Q: The target is the YcfA-like protein, with this sequence: MPKFPVDAPKYKVIKSLEILGFRIVREKEHISMERINPDGTKTPLTMPNHPKIKSSTLRTICTQAGITRNDFLDAYEKA

The starting binder is this nanobody: EVQLVESGGGVVQPGGSLRLSCAASGFTISDYYMYWYRQAAGIERELIAAIYPNDYAQYVDSVKGRFTISRDNSENTMYLQMNSLRAEDTGLYYCAREDRPAFDRDYSDEYHFSWGQGTLVTVSS

A model of the two together, with the target as the first chain:
């Protein structure tokens, strides 16, 4: 089973989430992103605005946003 | 000038198939988040499928497994393959572009869309 990256660059994490349909809606001390779901609801997520993002943070983001590990890792490789 | 032109609608029996096309001009389809919506009589327009960069797709539960969204970047065209059609699939089908490009950093929580004219799908005996 592939693992989440260690100390992932912020730009690559953001790009990965954008590939998965998320859009930045606010960038302050945290970055807030949103995706429109097919049922008309929105799925929000937040991540720390740090140059590097820890693997544990990536797991938390994916769990809370309903993103599978495989979908994130596929997007991350393409980012 | 941004244009979205749907085609492929028609009358089909329950259990049948149709493929809808959305020909895009005035922009590069792969730079944008693209959607299919449908509208049955007396109901608000509803999102049924989305296609994101690198062809990641999402579907409303009622069409999952029956409908497939895709695109052909060389023809600048998005498709909706509809299989196992049911009477409740009857409606006007719209393609839509979210006007904010993918990966754009001018962020807003407002969503503005460009729309096609729609193509009618009727599922009837």
């Amino acid at each position: 089973m592939p693992k989440f990256p260690v100390d992932a660059p912020k730009y690559k994490v953001i790009k990965s989430l954008e590939i998965l349909g998320f859009r930045i809606v606010r960038e302050k001390e945290h970055i807030s992103m949103e995706r429109i779901n097919p049922d008309g609801t929105k799925t929000p997520l937040t991540m720390p605005n740090h140059p590097k993002i820890k693997s544990s943070t990536l797991r938390t983001i994916c769990t809370q946003a309903g993103i599978t590990r495989n979908d994130f890792l596929d997007a991350y490789e393409k980012a | 000038e941004v244009q979205l032109v749907e085609s492929g609608g028609g009358v089909v029996q329950p259990g049948g198939s149709l493929r809808l096309s959305c020909a895009a001009s005035g922009f590069t389809i792969s730079d944008y988040y693209m959607y299919w919506y449908r509208q049955a009589a007396g109901i608000e327009r509803e999102l049924i499928a989305a296609i994101y960069p690198n062809d990641y797709a999402q579907y409303v539960d009622s069409v999952k497994g029956r409908f497939t969204i895709s695109r052909d970047n060389s023809e600048n065209t998005m498709y909706l393959q509809m299989n196992s059609l049911r009477a409740e699939d009857t409606g006007l089908y719209y393609c839509a572009r979210e006007d904010r490009p993918a990966f754009d950093r001018d962020y807003s929580d407002e969503y503005h869309f460009s729309w096609g004219q729609g193509t009618l799908v009727t599922v009837s005996s």

A: All structures and binding effects here are computed, and only experiments could confirm them.

Q: Numbering each chain sequentially, what does Arg100Leu in the binder's CDR3 do?

A: It is predicted to weaken binding. Arg100 lies against target Arg23, despite their like charges, and hydrogen-bonds to the backbone of target Ile24. The variant cannot be placed reliably, but leucine's side chain cannot hydrogen-bond, which may outweigh any relief from repulsion.

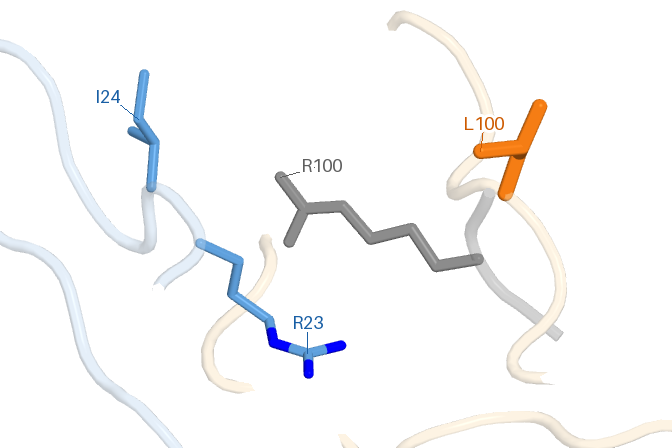
Arg100Leu is shown with the old side chain in gray, the new one in orange, and target Arg23 and Ile24 in blue. Each close-up shows one of several predicted models, with close polar atoms joined by dashes; some don't hold up in repeat predictions, and the text doesn't count them.

Q: What about Gln58Tyr in CDR2?

A: This variant ranks worse than its parent, the best design so far. Gln58 rests against Pro38 in a target loop. A bulky ring may fit poorly there, though the modelled complex is too uncertain to tell.

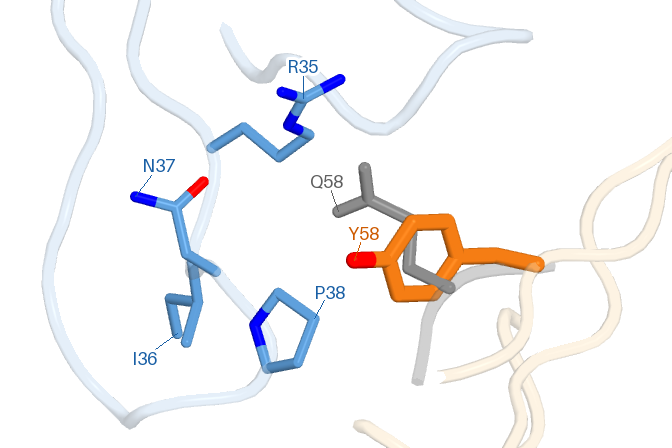
Gln58Tyr is shown beside target Arg35, Ile36, Asn37 and Pro38.

Q: How does Arg105Leu in CDR3 fare?

A: The predicted effect is negative. Arg105 forms a salt bridge with Glu18 on a target helix and touches target Ile24. Leucine cannot pair with that charge, but without a dependable structure the cause stays open.

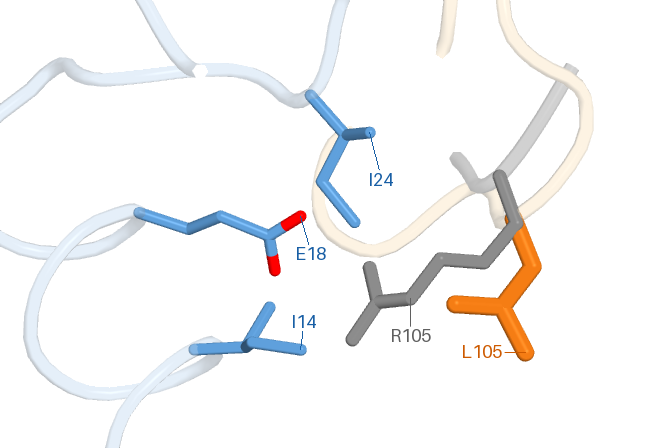
Arg105Leu is shown with target Ile14, Glu18 and Ile24.

Q: And Asn54Ala + Arg105Gly?

A: The pair is predicted to be neutral, and the parent stays. In CDR2, Asn54 contacts target Ile19 and Lys78, which alanine only grazes. Gly105 gives up the salt bridge and has no lasting contact. That bridge therefore seems dispensable, at least alongside Ala54, so its loss alone may not explain the leucine result.

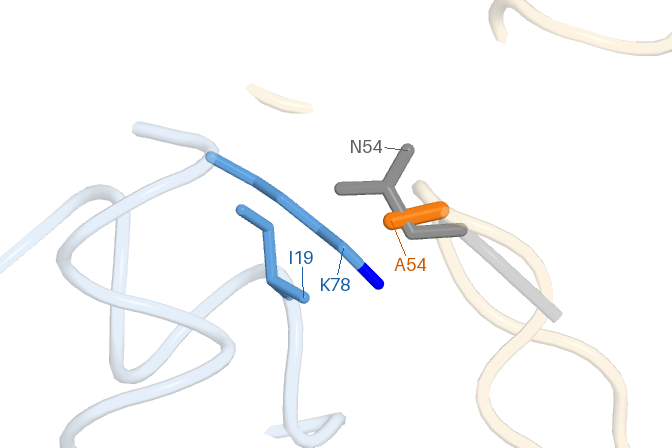
Asn54Ala is shown near target Ile19 and Lys78.

Q: What happens with Asn54Asp + Asp109Glu?

A: This is expected to be a weaker binder. One substitution puts a negative charge where Asn54 meets target Ile19 and Lys78. The other lengthens a CDR3 side chain lying against target Val25. No clear binding arrangement emerges, and either could be responsible.

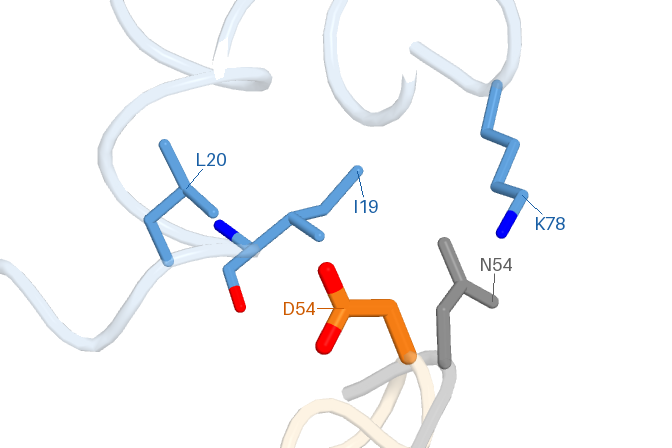
Asn54Asp is shown with target Ile19, Leu20 and Lys78, with the variant overlaid on the parent's pose.

Q: What does Tyr33Trp do in CDR1?

A: It ranks about the same and is not kept. Tyr33 hydrogen-bonds to the backbone of target Glu18 and Phe22 and covers Gly21. Tryptophan keeps the Glu18 bond and spreads over target Glu18, Gly21, Phe22 and Arg23. Its broader packing may offset the loss of the Phe22 bond and of binder Asp109's contact with target Val25.

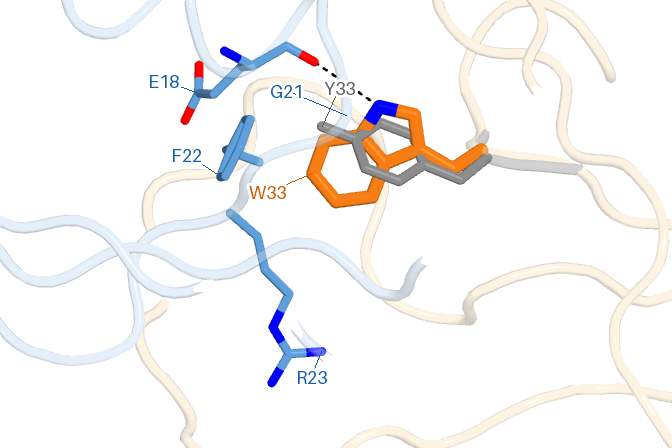
Tyr33Trp is shown with target Glu18, Gly21, Phe22 and Arg23.

Q: How about Arg105Ile + Tyr111Phe, both in CDR3?

A: Together they are predicted to be deleterious. Tyr111 lies against target Ile36 and Lys42 and hydrogen-bonds to Glu34. Phenylalanine lacks the hydroxyl for that bond, while Ile105 lacks the charge that pairs with target Glu18. The new contacts are uncertain, and the effects cannot be separated.

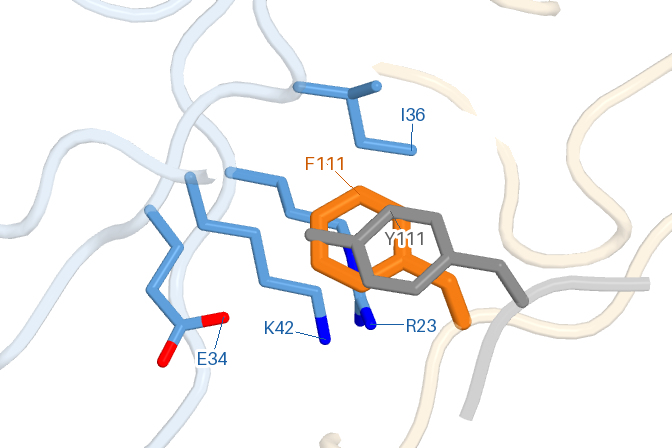
Tyr111Phe is shown with target Arg23, Glu34, Ile36 and Lys42.

Q: What is the effect of Asp106Glu in CDR3?

A: It is predicted to strengthen binding, and this variant becomes the parent. Neither aspartate nor the longer glutamate touches the target consistently, so the contacts do not explain the gain.

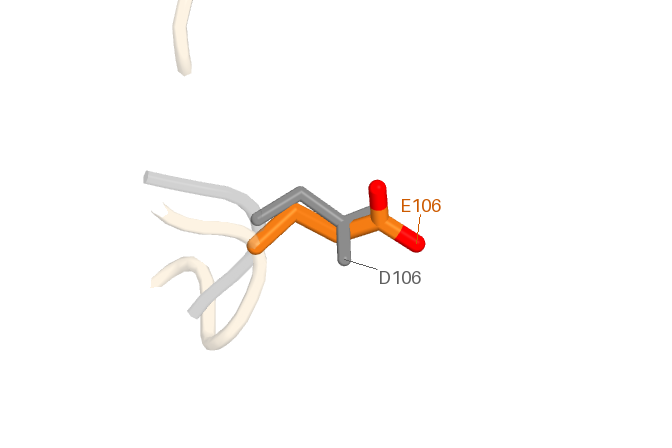
Asp106Glu is shown with no target residue near enough to draw.

Q: On that parent, what does Arg100Val do?

A: It ranks worse. Valine is short and nonpolar, a poor substitute for an arginine that reaches along target Arg23 to bond with the Ile24 backbone. Its placement is unresolved, but the leucine and valine results both suggest that this polar reach matters.

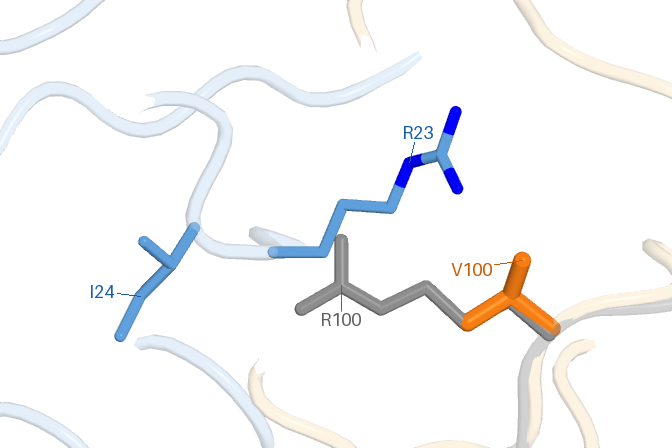
Arg100Val is shown beside target Arg23 and Ile24.

Q: And Glu98Arg, also in CDR3?

A: The predicted effect is strongly negative. Glu98 sits against target Arg23 and forms a salt bridge with it. The variant has no trustworthy structure, but reversing the charge plausibly turns attraction into repulsion, especially with binder Arg100 already near Arg23.

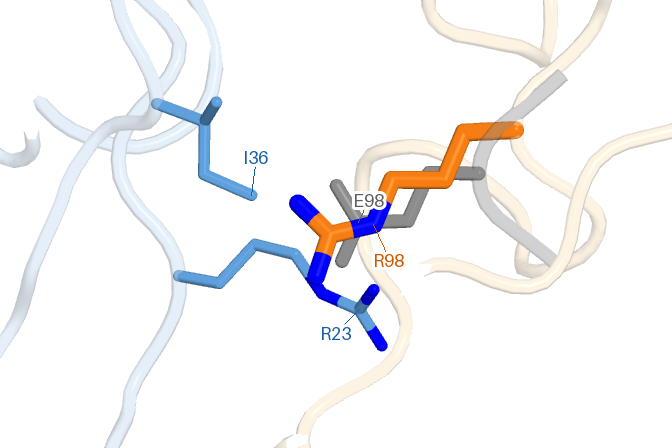
Glu98Arg is shown with target Arg23 and Ile36.

Q: How does Tyr52Ile in CDR2 compare?

A: It is expected to be a much weaker binder. Tyr52 spans target Leu20, Gly21 and Arg35, reaching from the end of a helix to a strand. A smaller, branched side chain probably cannot cover that surface as a flat ring does, although where isoleucine would sit is unclear.

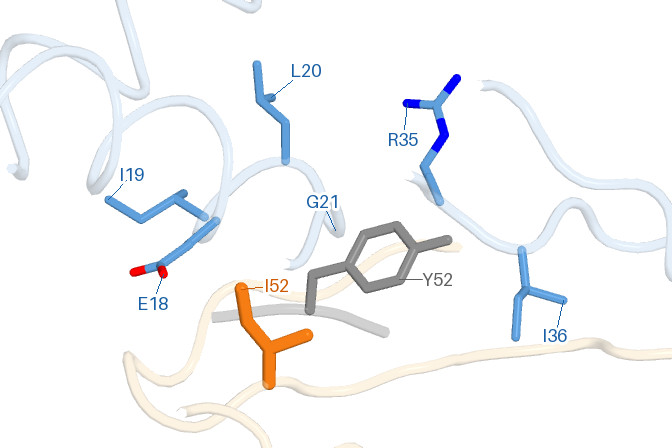
Tyr52Ile is shown with target Glu18, Ile19, Leu20, Gly21, Arg35 and Ile36.

Q: What about Tyr56Met in the same loop?

A: Binding is predicted to weaken. Tyr56 leans on target Leu20 and hydrogen-bonds to target Asp71. Methionine's contacts cannot be established, but it offers neither a rigid ring nor a hydroxyl, and either loss could matter.

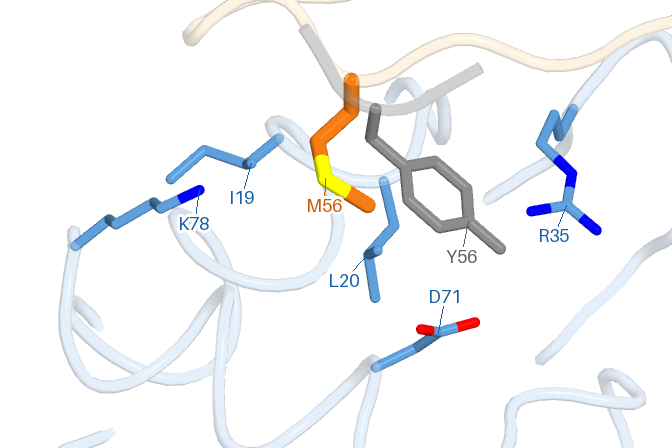
Tyr56Met is shown with target Ile19, Leu20, Arg35, Asp71 and Lys78.

Q: What does Pro53Leu in CDR2 do?

A: It ranks far better and joins Asp106Glu in the parent. Like proline, leucine contacts target Ile19, but it adds a hydrogen bond between their backbones. Proline has no amide hydrogen to donate, so the gain may owe as much to the backbone as to the side chain. Elsewhere, binder Tyr52 regains a bond to the target Ile36 backbone and framework Val60 reaches target Asp39, while binder Phe103 loses touch with Ile19.

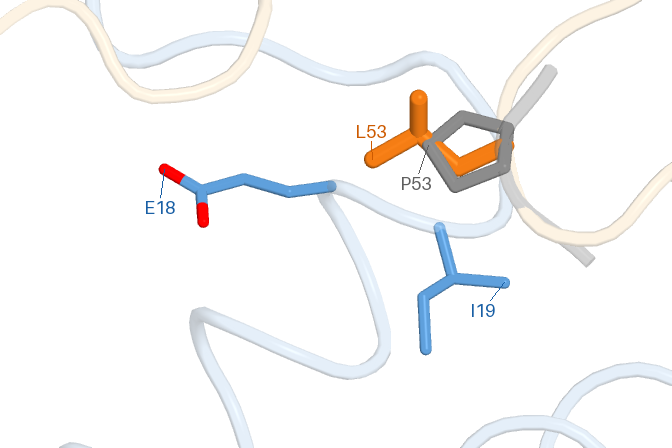
Pro53Leu is shown beside target Glu18 and Ile19.

Q: How does Asn54Phe + Tyr56Asn fare?

A: The combination is predicted to be deleterious. Phe54 keeps the contact with target Ile19 and adds Lys78, and binder Phe103 returns to Ile19. However, Asn56 only brushes target Ile19 and Leu20 and loses the bond to Asp71. Removing Tyr56 is a plausible cause, given the methionine result, though Phe54 may contribute.

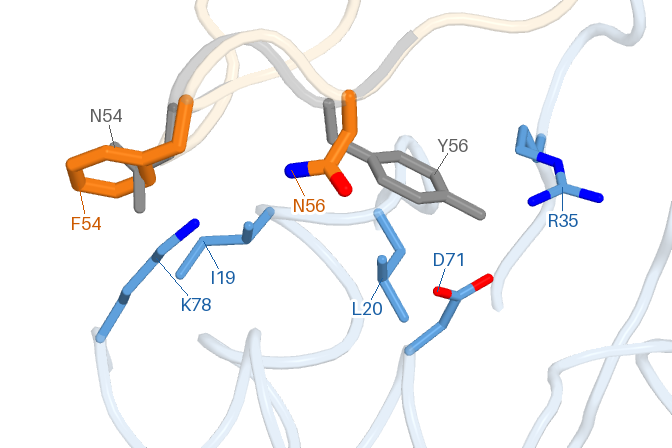
Asn54Phe + Tyr56Asn is shown with target Ile19, Leu20, Arg35, Asp71 and Lys78.

Q: And Ser108Gly + Tyr111Leu in CDR3?

A: This variant ranks worse. Ser108 only skims target Ile24 and Val25, and glycine makes no stable contact. Leu111 still meets target Ile36 but loses tyrosine's packing against Glu34 and Lys42 and its bond to Glu34. Binder Asp109 also leaves target Val25. The smaller footprint, a more flexible loop, or both could account for the result.

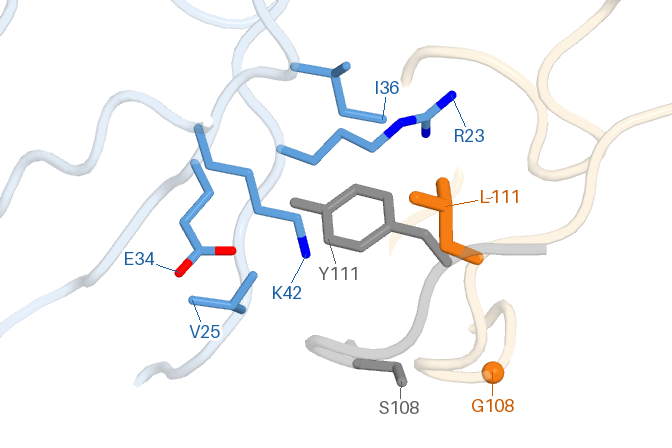
Ser108Gly + Tyr111Leu is shown with target Arg23, Val25, Glu34, Ile36 and Lys42.

Q: What happens with Tyr33Phe + Glu98Leu?

A: They are predicted to weaken binding greatly. Phe33 lies against target Gly21, Phe22 and Arg23, but without the hydroxyl it no longer bonds to the Glu18 and Phe22 backbone. Leu98 touches Arg23 without a salt bridge, and binder Asp109 loses target Val25. Both new side chains still pack, which suggests that the polar interactions matter, although their shares are unknown.

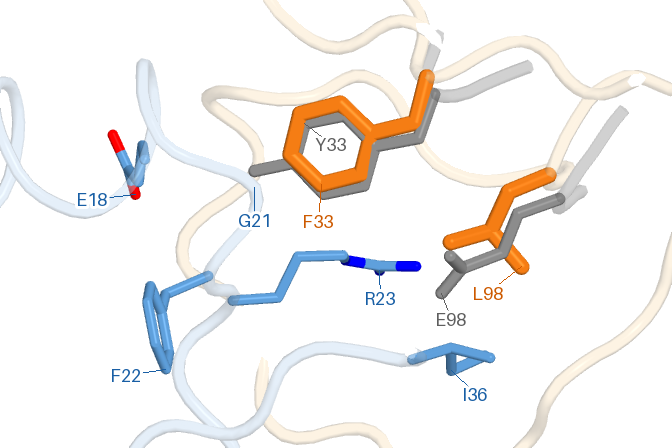
Tyr33Phe + Glu98Leu is shown with target Glu18, Gly21, Phe22, Arg23 and Ile36.

Q: How about Tyr52Glu + Tyr56Ile?

A: It ranks far worse. In the parent, these tyrosines cover target Leu20, Gly21 and Arg35 and bond to Asp71 and the Ile36 backbone. The variant gives no credible docked arrangement, but the result fits the earlier predicted costs of replacing either ring alone.

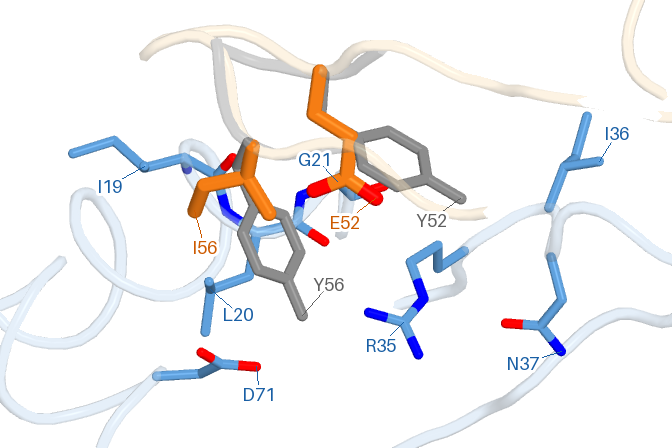
Tyr52Glu + Tyr56Ile is overlaid on the parent's pose, with target residues including Leu20, Gly21, Arg35, Ile36 and Asp71.

Q: What does Asn54Glu + Pro101Arg do?

A: The predicted effect is positive, and both substitutions are kept. Glu54 retains the contact with target Ile19 and reaches Lys78, where its charge may help, though no salt bridge appears. In CDR3, Pro101's backbone bonds to target Arg23, whereas Arg101 has no persistent contact. Arg23 changes partners, gaining a bond to binder Glu110's backbone and packing with Tyr111, while losing its bond to binder Arg100's backbone and its packing with Tyr33. Neither substitution can be credited alone.

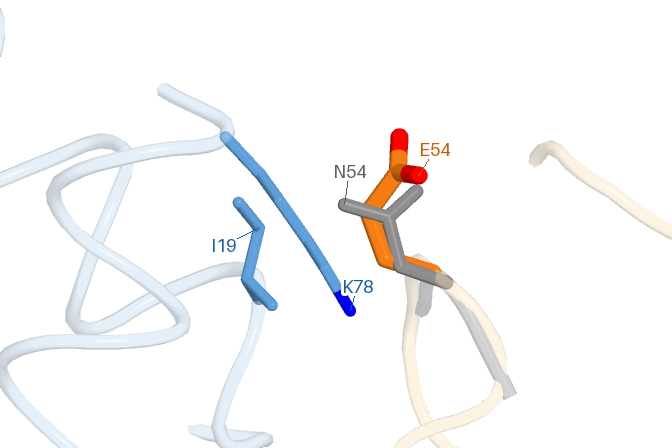
Asn54Glu is shown near target Ile19 and Lys78.

Q: Which design ranks best overall?

A: The one carrying Pro53Leu + Asn54Glu + Pro101Arg + Asp106Glu. It is expected to be a much stronger binder than the starting design, and its interface is modelled with confidence. Its sequence is: EVQLVESGGGVVQPGGSLRLSCAASGFTISDYYMYWYRQAAGIERELIAAIYLEDYAQYVDSVKGRFTISRDNSENTMYLQMNSLRAEDTGLYYCAREDRRAFDREYSDEYHFSWGQGTLVTVSS

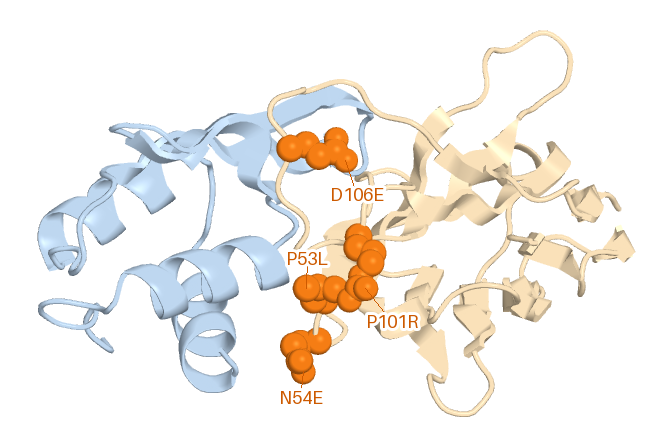
The whole complex is shown with the target in pale blue, the binder in pale orange and the substituted side chains as orange spheres.

Q: What does this target want from a binder?

A: The predictions favor packing combined with hydrogen bonds, often to the target's backbone. Binder positions 52 and 56 prefer tyrosine around target Leu20, and paired substitutions suggest the same at 111, near target Glu34. Position 33 accepts tyrosine or tryptophan, both aromatic hydrogen-bond donors. Leucine suits position 53, where its backbone can bond to target Ile19. Around target Arg23, the favored partners are glutamate at 98 and arginine at 100. Binder Glu106 and the pair Glu54 and Arg101 are also favored, for less clear reasons.

The predictions argue against a positive charge at 98, smaller nonaromatic replacements for the interface tyrosines, proline at 53, tyrosine at 58, and branched hydrophobic side chains at 100 or 105.